Designing an antibody Fv against a GntR family regulator

The target, a GntR family transcriptional regulator from Eubacteriales: MIQINYRDSRPIYEQIKDGIRKLIVQGIMESNEKLPSVRELATSLTINPNTIQRAYRELEAEGYVYTVKGKGCFVAGIPEENSARKSELLKQVADISEELKFMGTKKEDIFAVIDKVWNSK

The starting antibody Fv: VH: EVKLVESGGDLVKPGGSLKLSCAASGFTFGDYRMSWVRQTPDKRLEWVATIRSRGGQTYYPDSVKGRFTISRDNAKNTLYLQMSSLKSEDTAMYYCAREVYGILTIDTYWGQGTTVTVSS VL: DIELTQSPSSLTVTAGEKVTMSCKSSQSLSFEVLGLSALTWYQQKPGQPPKLLIYWATKRASGVPDRFTGSGSGRDFTLTISSVQAEDLAVYYCQNFLGEPKTFGAGTKLELK

The two are predicted to dock like this:
Amino acid sequence: MIQINYRDSRPIYEQIKDGIRKLIVQGIMESNEKLPSVRELATSLTINPNTIQRAYRELEAEGYVYTVKGKGCFVAGIPEENSARKSELLKQVADISEELKFMGTKKEDIFAVIDKVWNSK
Amino acid sequence: EVKLVESGGDLVKPGGSLKLSCAASGFTFGDYRMSWVRQTPDKRLEWVATIRSRGGQTYYPDSVKGRFTISRDNAKNTLYLQMSSLKSEDTAMYYCAREVYGILTIDTYWGQGTTVTVSS
Amino acid sequence: DIELTQSPSSLTVTAGEKVTMSCKSSQSLSFEVLGLSALTWYQQKPGQPPKLLIYWATKRASGVPDRFTGSGSGRDFTLTISSVQAEDLAVYYCQNFLGEPKTFGAGTKLELK
């Protein structure tokens, strides 16, 4: 049976987020293991999908999970275990750069953007 | 189909060392968490080691910590258990297991095991 | 460590009868808001490795017949076989996977007359 604690004054999405965080922190779900889709988990818990989506977005913002476009949401790990996330991010950089190149953007302008990020404090 | 084949079990003296192997096929080995679980002669089951799919993170119970080392070679689809300072209590059938712990679905698959006997 | 106490240690029954067996945990295994308990049941037939039977205390693994039902939450768990068949002769183990180390119960051996 799915049990939401209605006596808990926190919003439901925060309760879900905390439950998932506990599974991750206690090592039950380990790095790079896939979370259910928003739809699958919402159906299982009988909860509005938007509630699950918010919980997933906030877990990602806190660094507990990451998203791979077209593949789903995954448990975040230590830096050397985040190779799938790094690979996806590098592919996005390549795709964006190719579009900028087609638009006539000079390589030096792209490098300037990257340099700004690296030299930023 | 998924297949896990353990090897390297042998008769060894107390204080000795042994390295077990588990050859995996039928799935993408590098995507999965792997464990060693042993079954002693009295049929009790005891988890002995876990290694994350892509990382060097390893986990052991106190009974084997410092004596056993789990490792993997994802290029060779092989899981290893290096055992040292072996004791009579380490006598068991050692199983290799593939583990998935999801919120909605859990799956585990176990090999046939390899026997380690620690005896004078 | 979380201790799991299984009872009875063995059962002898007639084919077609209902069987229940217990697994009690020294600590709660609950993730209450998710409706989950961190307990699995394994079936081990003679000469074979353990096979996953029930996960999250109540959910049947793929290919497990409907006659197997896991129930309970928190600390108290039950495996029920509604109509025992000859192929169900095995030792049944519960396992906690909440904390480290993951621990197993001592098993319940099921035999047919």
């Amino acid at each position: 049976m799915i049990q939401i604690n209605y006596r808990d004054s926190r919003p439901i999405y925060e309760q879900i987020k905390d439950g998932i965080r506990k599974l991750i922190v206690q090592g039950i779900m380990e790095s790079n293991e896939k979370l259910p889709s928003v739809r699958e988990l919402a159906t299982s818990l009988t909860i509005n999908p938007n509630t699950i989506q918010r919980a997933y977005r906030e877990l990602e913002a806190e660094g507990y999970v990451y998203t791979v476009k077209g593949k789903g949401c995954f448990v975040a790990g230590i830096p050397e275990e985040n190779s799938a996330r790094k690979s996806e991010l590098l592919k996005q950089v390549a795709d964006i750069s190719e579009e900028l190149k087609f638009m006539g953007t000079k390589k030096e302008d792209i490098f300037a953007v990257i340099d700004k990020v690296w030299n930023s404090k | 189909e998924v297949k896990l084949v353990e090897s390297g079990g042998d008769l060894v003296k107390p204080g000795g060392s042994l390295k077990l192997s588990c050859a995996a096929s039928g799935f993408t080995f590098g995507d999965y968490r792997m464990s060693w679980v042993r079954q002693t002669p009295d049929k009790r089951l005891e988890w002995v080691a876990t290694i994350r799919s892509r990382g060097g993170q390893t986990y052991y119970p106190d009974s084997v910590k410092g004596r056993f080392t789990i490792s993997r070679d994802n290029a060779k689809n092989t899981l290893y258990l290096q055992m040292s300072s072996l004791k009579s209590e380490d006598t068991a059938m050692y199983y290799c297991a593939r583990e998935v712990y999801g919120i909605l679905t859990i799956d585990t698959y176990w090999g046939q095991g390899t026997t380690v006997t620690v005896s004078s | 460590d979380i201790e799991l106490t299984q009872s009875p240690s063995s059962l002898t029954v007639t084919a077609g009868e209902k069987v229940t067996m217990s697994c009690k945990s020294s600590q709660s295994l609950s993730f209450e808001v998710l409706g989950l308990s961190a307990l699995t049941w394994y079936q081990q037939k003679p000469g074979q490795p353990p096979k996953l039977l029930i996960y999250w205390a109540t959910k049947r693994a793929s290919g497990v017949p409907d006659r197997f039902t896991g129930s309970g939450s928190g600390r108290d768990f039950t495996l029920t076989i509604s109509s025992v068949q000859a192929e169900d002769l095995a030792v049944y183990y519960c396992q906690n996977f909440l904390g480290e180390p993951k621990t197993f119960g001592a098993g319940t051996k099921l035999e047919l007359k």

The site comprises helical target residues between Gln15 and Gln26 and between Glu40 and Leu45, with a loop between them bearing Ile28, Met29, Glu30 and Pro36. Numbering runs sequentially along each chain. All structures and binding outcomes here are computed, not measured. Each candidate is made from and compared with the reference, the best design so far.

Problem. With heavy-chain Gln57→Ser + light-chain Val33→Gly, is the predicted binding stronger or weaker?

Solution. Stronger, and this becomes the reference. Position 57 in CDR-H2 gives up target Ile78, and position 33 in CDR-L1 now only grazes target Gln15. However, light-chain Leu34 gains target Ile16 and Ile20, and heavy-chain Arg52 hydrogen-bonds to target Gly27's backbone. Smaller side chains may let their neighbours settle closer.

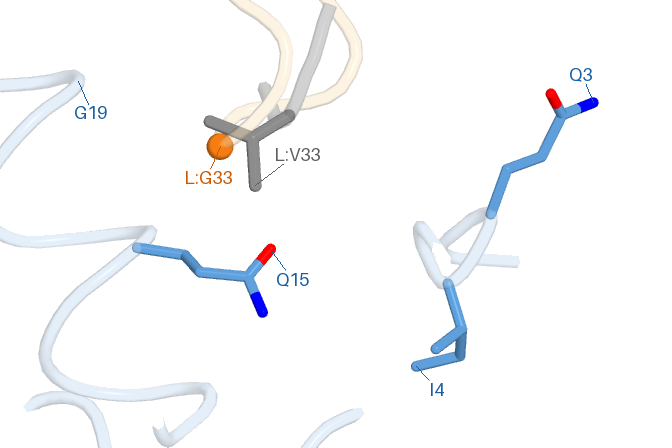
Light-chain Val33→Gly near target Gln15 and Gly19, with the old side chain gray, the new orange and target residues blue. Only one of the repeated predictions is pictured each time, with dashes for its possible hydrogen bonds; the description keeps to bonds found in a majority of the models.

Problem. Does heavy-chain Tyr101→Ala + Gly102→Arg hold the modelled target more tightly?

Solution. Seemingly not; its grip stays similar, and the reference stands. In CDR-H3, Ala101 still meets target Ile28, suggesting the ring is dispensable. Arg102 merely brushes target Met29 and Glu33, while heavy-chain Leu104 loses target Glu40.

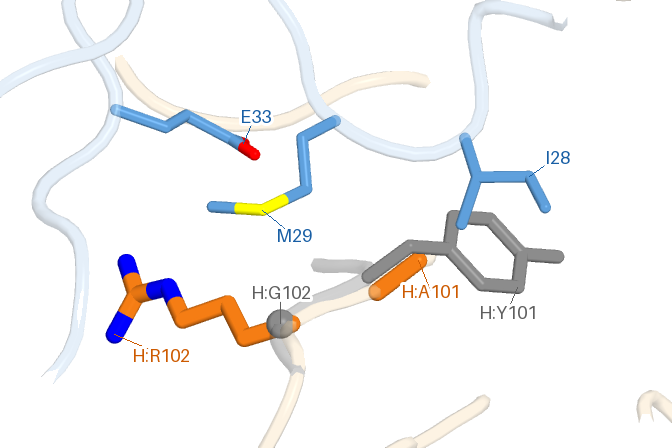
Heavy-chain Tyr101→Ala + Gly102→Arg near target Ile28, Met29 and Glu33.

Problem. Is light-chain Leu34→Ile + Leu98→Asn a predicted improvement or regression?

Solution. A regression. Ile34, branching nearer its backbone, keeps target Ile16, Gly19 and Leu23 but misses Ile20. Position 98 in CDR-L3 remains peripheral. Heavy-chain Arg52 loses its hydrogen bond, and new light-chain contacts with target Ile2, Gln3 and Gln26 apparently cannot compensate.

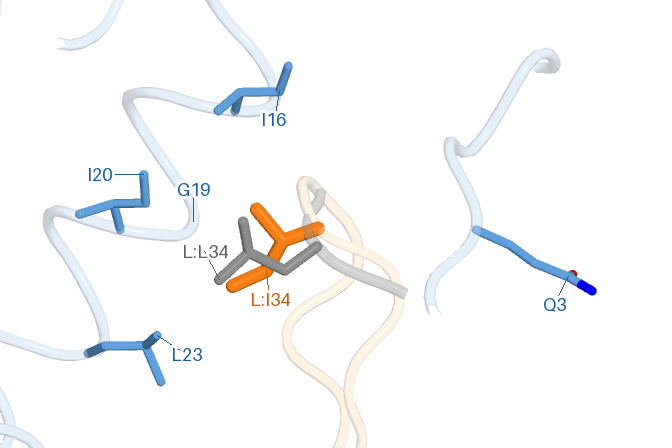
Light-chain Leu34→Ile near target Ile16, Gly19, Ile20 and Leu23.

Problem. Would heavy-chain Arg52→Gly + light-chain Leu34→Ile hurt the predicted grip?

Solution. Yes, severely, leaving no reliable model of the complex. Arg52 lies against target Gly27 and Glu30, and glycine has no side chain to replace it. That loss may compound a poorer fit at position 34.

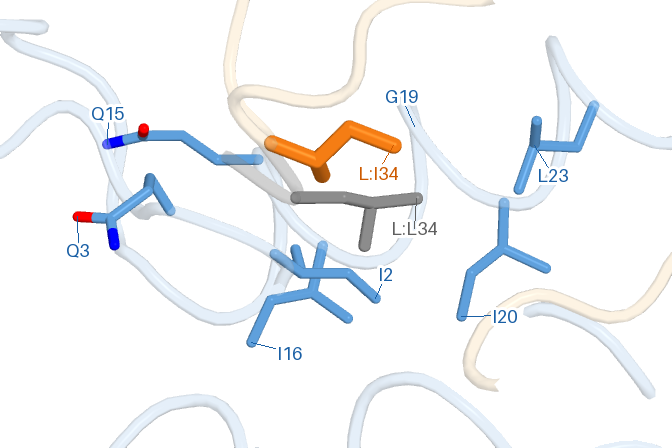
Light-chain Leu34→Ile with target Gln15, Ile16, Ile20 and Leu23.

Problem. Would you expect a stronger or weaker binder from heavy-chain Tyr101→Met + Ile103→Ala?

Solution. Much weaker, by prediction, with no trustworthy placement. Ile103 nestles among target Ile20, Leu23, Met29 and Pro36, a hydrophobic patch alanine could hardly fill. Since position 101 has already accepted alanine, Ala103 is the likelier cause, though it is not tested alone.

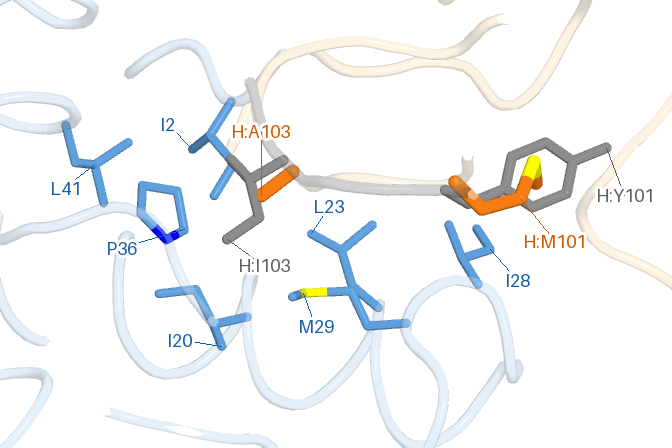
Heavy-chain Tyr101→Met + Ile103→Ala near target Leu23, Ile28, Met29 and Pro36.

Problem. Is light-chain Phe31→Ile + Gly99→Thr predicted to hold on more tightly?

Solution. Seemingly yes, and it becomes the reference. In CDR-L1, Ile31 keeps target Lys22 and Leu23 and trades Ile28 for Gly19, where the absent side chain may leave room for a compact aliphatic group. Thr99 in CDR-L3 skims target Gln26, and heavy-chain Arg52 gains a salt bridge with target Glu30. Either substitution could be responsible.

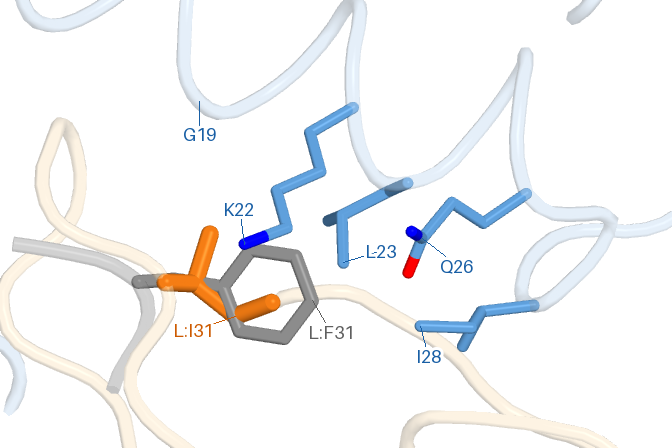
Light-chain Phe31→Ile near target Gly19, Lys22, Leu23 and Ile28.

Problem. Does heavy-chain Arg54→His + light-chain Leu36→Val improve computed binding or set it back?

Solution. It sets it back. His54 in CDR-H2 loses a faint contact with target Asn32, while Val36 in CDR-L1 retains target Ile2. Light-chain Leu34 slips off target Ile20, which may outweigh new contacts with target Gln3 and Leu35.

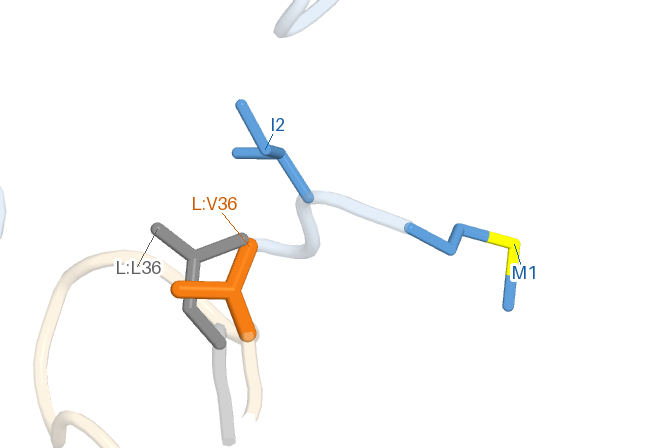
Light-chain Leu36→Val beside target Met1 and Ile2.

Problem. Would heavy-chain Arg52→Tyr + Val100→Lys hurt the modelled grip?

Solution. No, it improves it, giving a new reference. Tyr52 keeps the hydrogen bond to target Gly27 and rests on Glu30, without the salt bridge. Lys100 in CDR-H3, like valine, scarcely reaches target Glu33. Its positive charge may suit that acidic neighbour, but the contacts do not explain the gain.

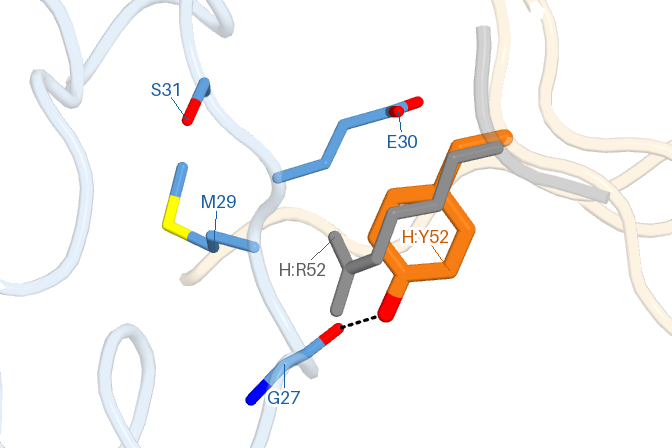
Heavy-chain Arg52→Tyr near target Gly27, Met29 and Glu30.

Problem. With heavy-chain Tyr101→Arg + Leu104→Ile, is predicted binding stronger or weaker?

Solution. Weaker. Arg101 still meets target Ile28, now joined by light-chain Trp56. Ile104 in CDR-H3 keeps target Pro36 and Glu40 and adds Ser44. The contacts leave the decline unexplained: touching more need not mean fitting better.

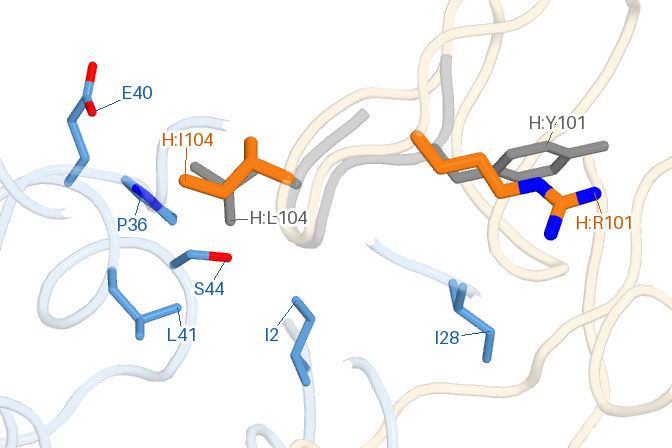
Heavy-chain Tyr101→Arg + Leu104→Ile near target Ile28, Pro36, Glu40 and Ser44.

Problem. Does heavy-chain Arg33→Tyr + light-chain Gly33→Ser tighten the predicted hold?

Solution. Seemingly not; it loosens drastically, and no dependable complex emerges. Heavy-chain Arg33 in CDR-H1 hydrogen-bonds to the backbone of target Gly27 and Ile28, an arrangement tyrosine is unlikely to reproduce. Light-chain Ser33 could also crowd the target helix around Gln15.

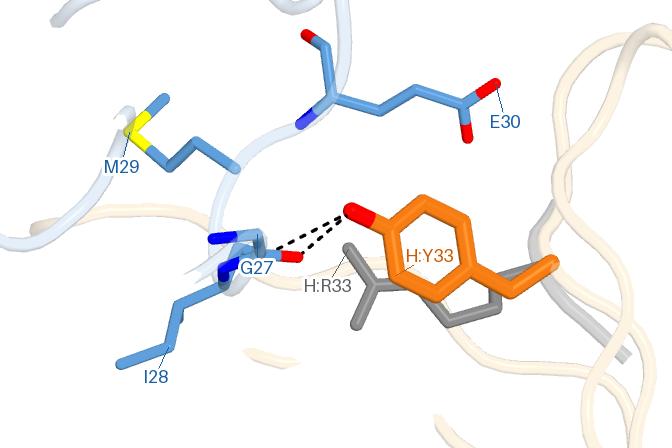
Heavy-chain Arg33→Tyr near target Gly27, Ile28 and Glu30.

Problem. In predicted binding, is light-chain Ser30→Gln + Phe97→Leu an improvement or a regression?

Solution. A regression. Position 30 in CDR-L1 keeps its backbone hydrogen bond to target Lys22. In CDR-L3, however, Phe97 presses against target Ile28, which the smaller leucine hardly reaches. Lost hydrophobic contact is a plausible cause.

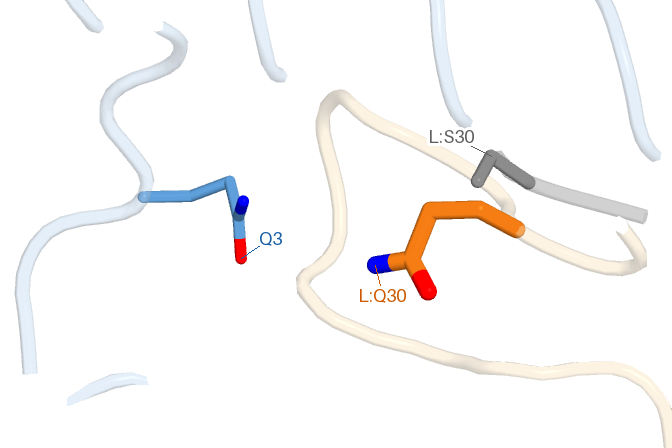
Light-chain Ser30→Gln with target Gln3.

Problem. Would light-chain Leu34→Ile + Leu98→Tyr harm computed binding?

Solution. Yes, it weakens. Tyr98 gains hydrogen bonds with target Lys22 and Gln26, but light-chain Ser30 loses its bond to that lysine, and Ile34 misses target Ile16 and Ile20. Every Ile34 candidate so far has declined, suggesting leucine's shape fits better, although another substitution always accompanies it.

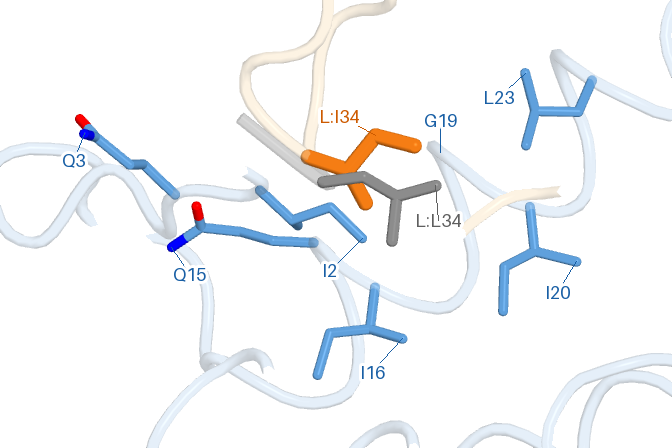
Light-chain Leu34→Ile beside target Ile16, Gly19, Ile20 and Leu23.

Problem. Does heavy-chain Tyr101→Phe + light-chain Glu32→Asp make a stronger or weaker predicted binder?

Solution. Neither, so the reference stays. Phe101 covers target Ile28 as tyrosine does, implying the hydroxyl adds little. Asp32 in CDR-L1 just brushes target Gln15 and Gly19, where glutamate has no lasting contact.

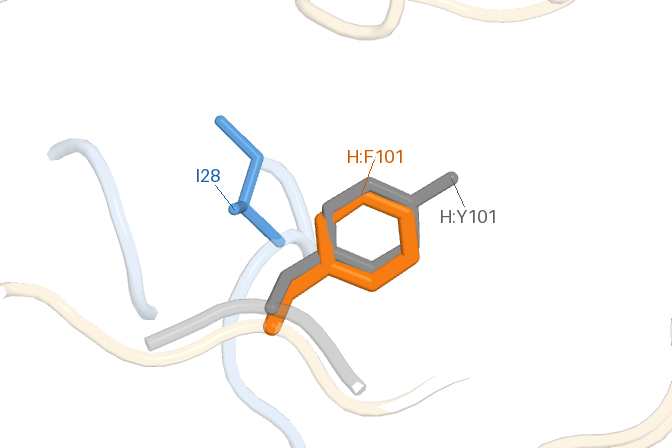
Heavy-chain Tyr101→Phe beside target Ile28.

Problem. Does heavy-chain Tyr52→Asp + Tyr101→Arg grip more tightly in the model?

Solution. Seemingly not; the grip is similar and the reference unchanged. Asp52 drops the bond to target Gly27 and puts a negative charge near Glu30. Arg101 and light-chain Trp56 both meet target Ile28, perhaps offsetting that. This result also makes Ile104 the likelier cause of the earlier decline with Arg101.

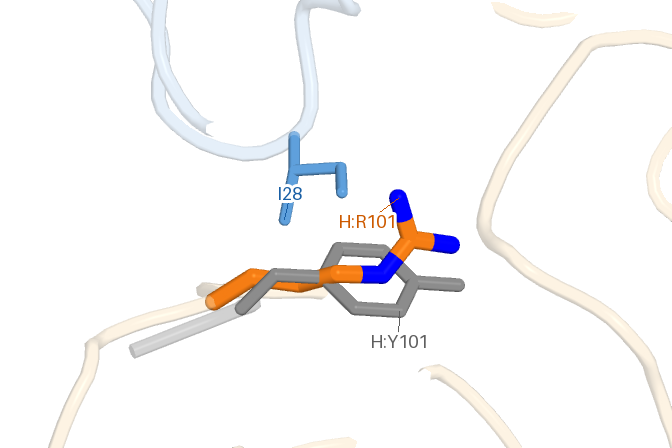
Heavy-chain Tyr101→Arg beside target Ile28.

Problem. Is heavy-chain Ser53→Ala + Leu104→Gly an improvement or a regression in modelled binding?

Solution. A large regression, with no credible binding geometry. Alanine lacks the hydroxyl that Ser53 in CDR-H2 offers target Glu30. Glycine removes the side chain lying on target Pro36 and Glu40, and may loosen CDR-H3. Either loss could be decisive.

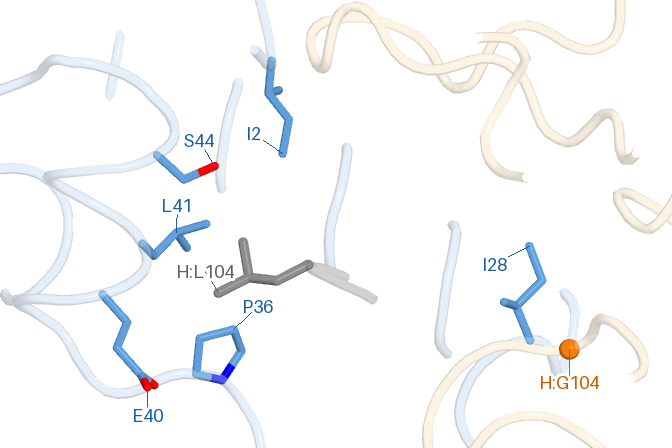
Heavy-chain Leu104→Gly, laid onto the reference's pose, near target Pro36, Glu40 and Ser44.

Problem. Would heavy-chain Tyr101→Leu + light-chain Leu98→Thr hurt the predicted grip?

Solution. Yes, it weakens it. Leu101 keeps target Ile28, while Thr98 loses only a glancing contact with target Lys22. These small differences offer no clear explanation, though every candidate replacing light-chain Leu98 has fared worse.

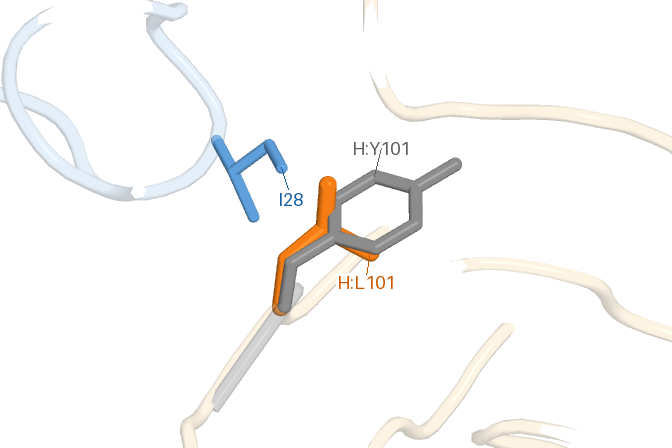
Heavy-chain Tyr101→Leu beside target Ile28.

Problem. With heavy-chain Tyr52→Arg + Thr108→Ile, is the predicted binder stronger or weaker?

Solution. Stronger, and it becomes the reference. Arg52 lies against target Gly27 and Glu30 without tyrosine's hydrogen bond, and heavy-chain Arg33 now also rests on Glu30. Ile108 in CDR-H3, like threonine, stays off the target, so any contribution is probably indirect. The gain cannot be assigned to either substitution.

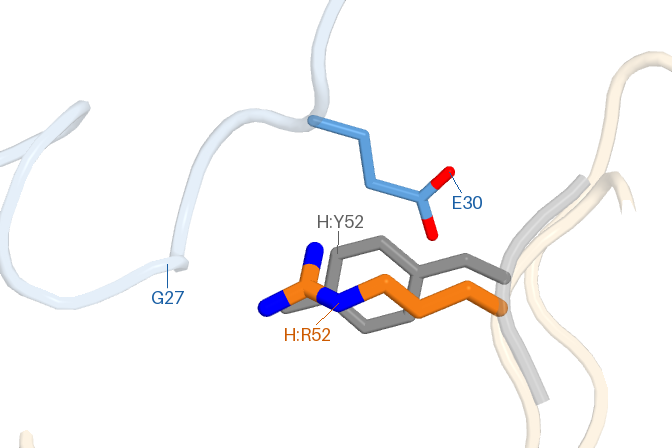
Heavy-chain Tyr52→Arg near target Gly27 and Glu30.

This candidate is the best overall, predicted to bind far better than the start through a confidently modelled interface. It carries heavy-chain Gln57→Ser + Val100→Lys + Thr108→Ile and light-chain Phe31→Ile + Val33→Gly + Gly99→Thr, with heavy-chain Arg52 restored.

The final sequences: VH: EVKLVESGGDLVKPGGSLKLSCAASGFTFGDYRMSWVRQTPDKRLEWVATIRSRGGSTYYPDSVKGRFTISRDNAKNTLYLQMSSLKSEDTAMYYCAREKYGILTIDIYWGQGTTVTVSS VL: DIELTQSPSSLTVTAGEKVTMSCKSSQSLSIEGLGLSALTWYQQKPGQPPKLLIYWATKRASGVPDRFTGSGSGRDFTLTISSVQAEDLAVYYCQNFLTEPKTFGAGTKLELK

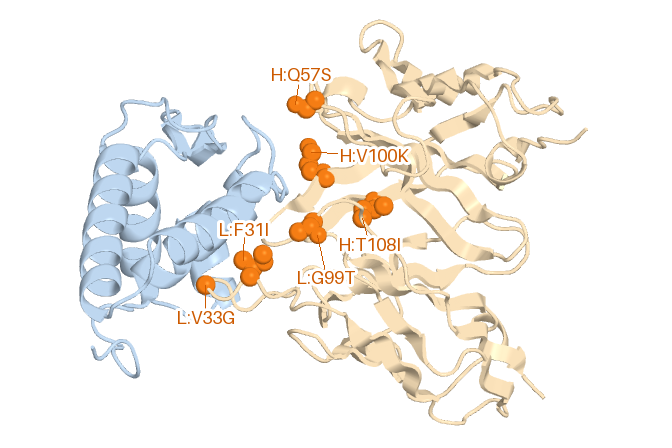
The final complex, target pale blue and binder pale orange, with side chains differing from the start as orange spheres.

What does this target want? Since substitutions come in pairs, single-position preferences are inferences. On the hydrophobic surface, the predictions favor aliphatic side chains: light-chain Ile31 and Leu34 around target Gly19 and Leu23, and heavy-chain Ile103 and Leu104 spanning target Leu23, Met29, Pro36 and Glu40. They also favor aromatic light-chain Phe97 against target Ile28, and little bulk at light-chain position 33.

At the target loop from Gly27 to Glu30, they favor hydrogen-bond donors: heavy-chain Arg33 for the backbone and a salt bridge, and Ser53 for the glutamate. Heavy-chain position 52 does well with arginine or tyrosine, and position 101 is fairly permissive.

The predictions argue against stripping heavy-chain positions 52, 103 or 104 down to glycine or alanine, replacing heavy-chain Arg33 or light-chain Leu98, and treating isoleucine as equivalent to leucine at light-chain 34 or heavy-chain 104.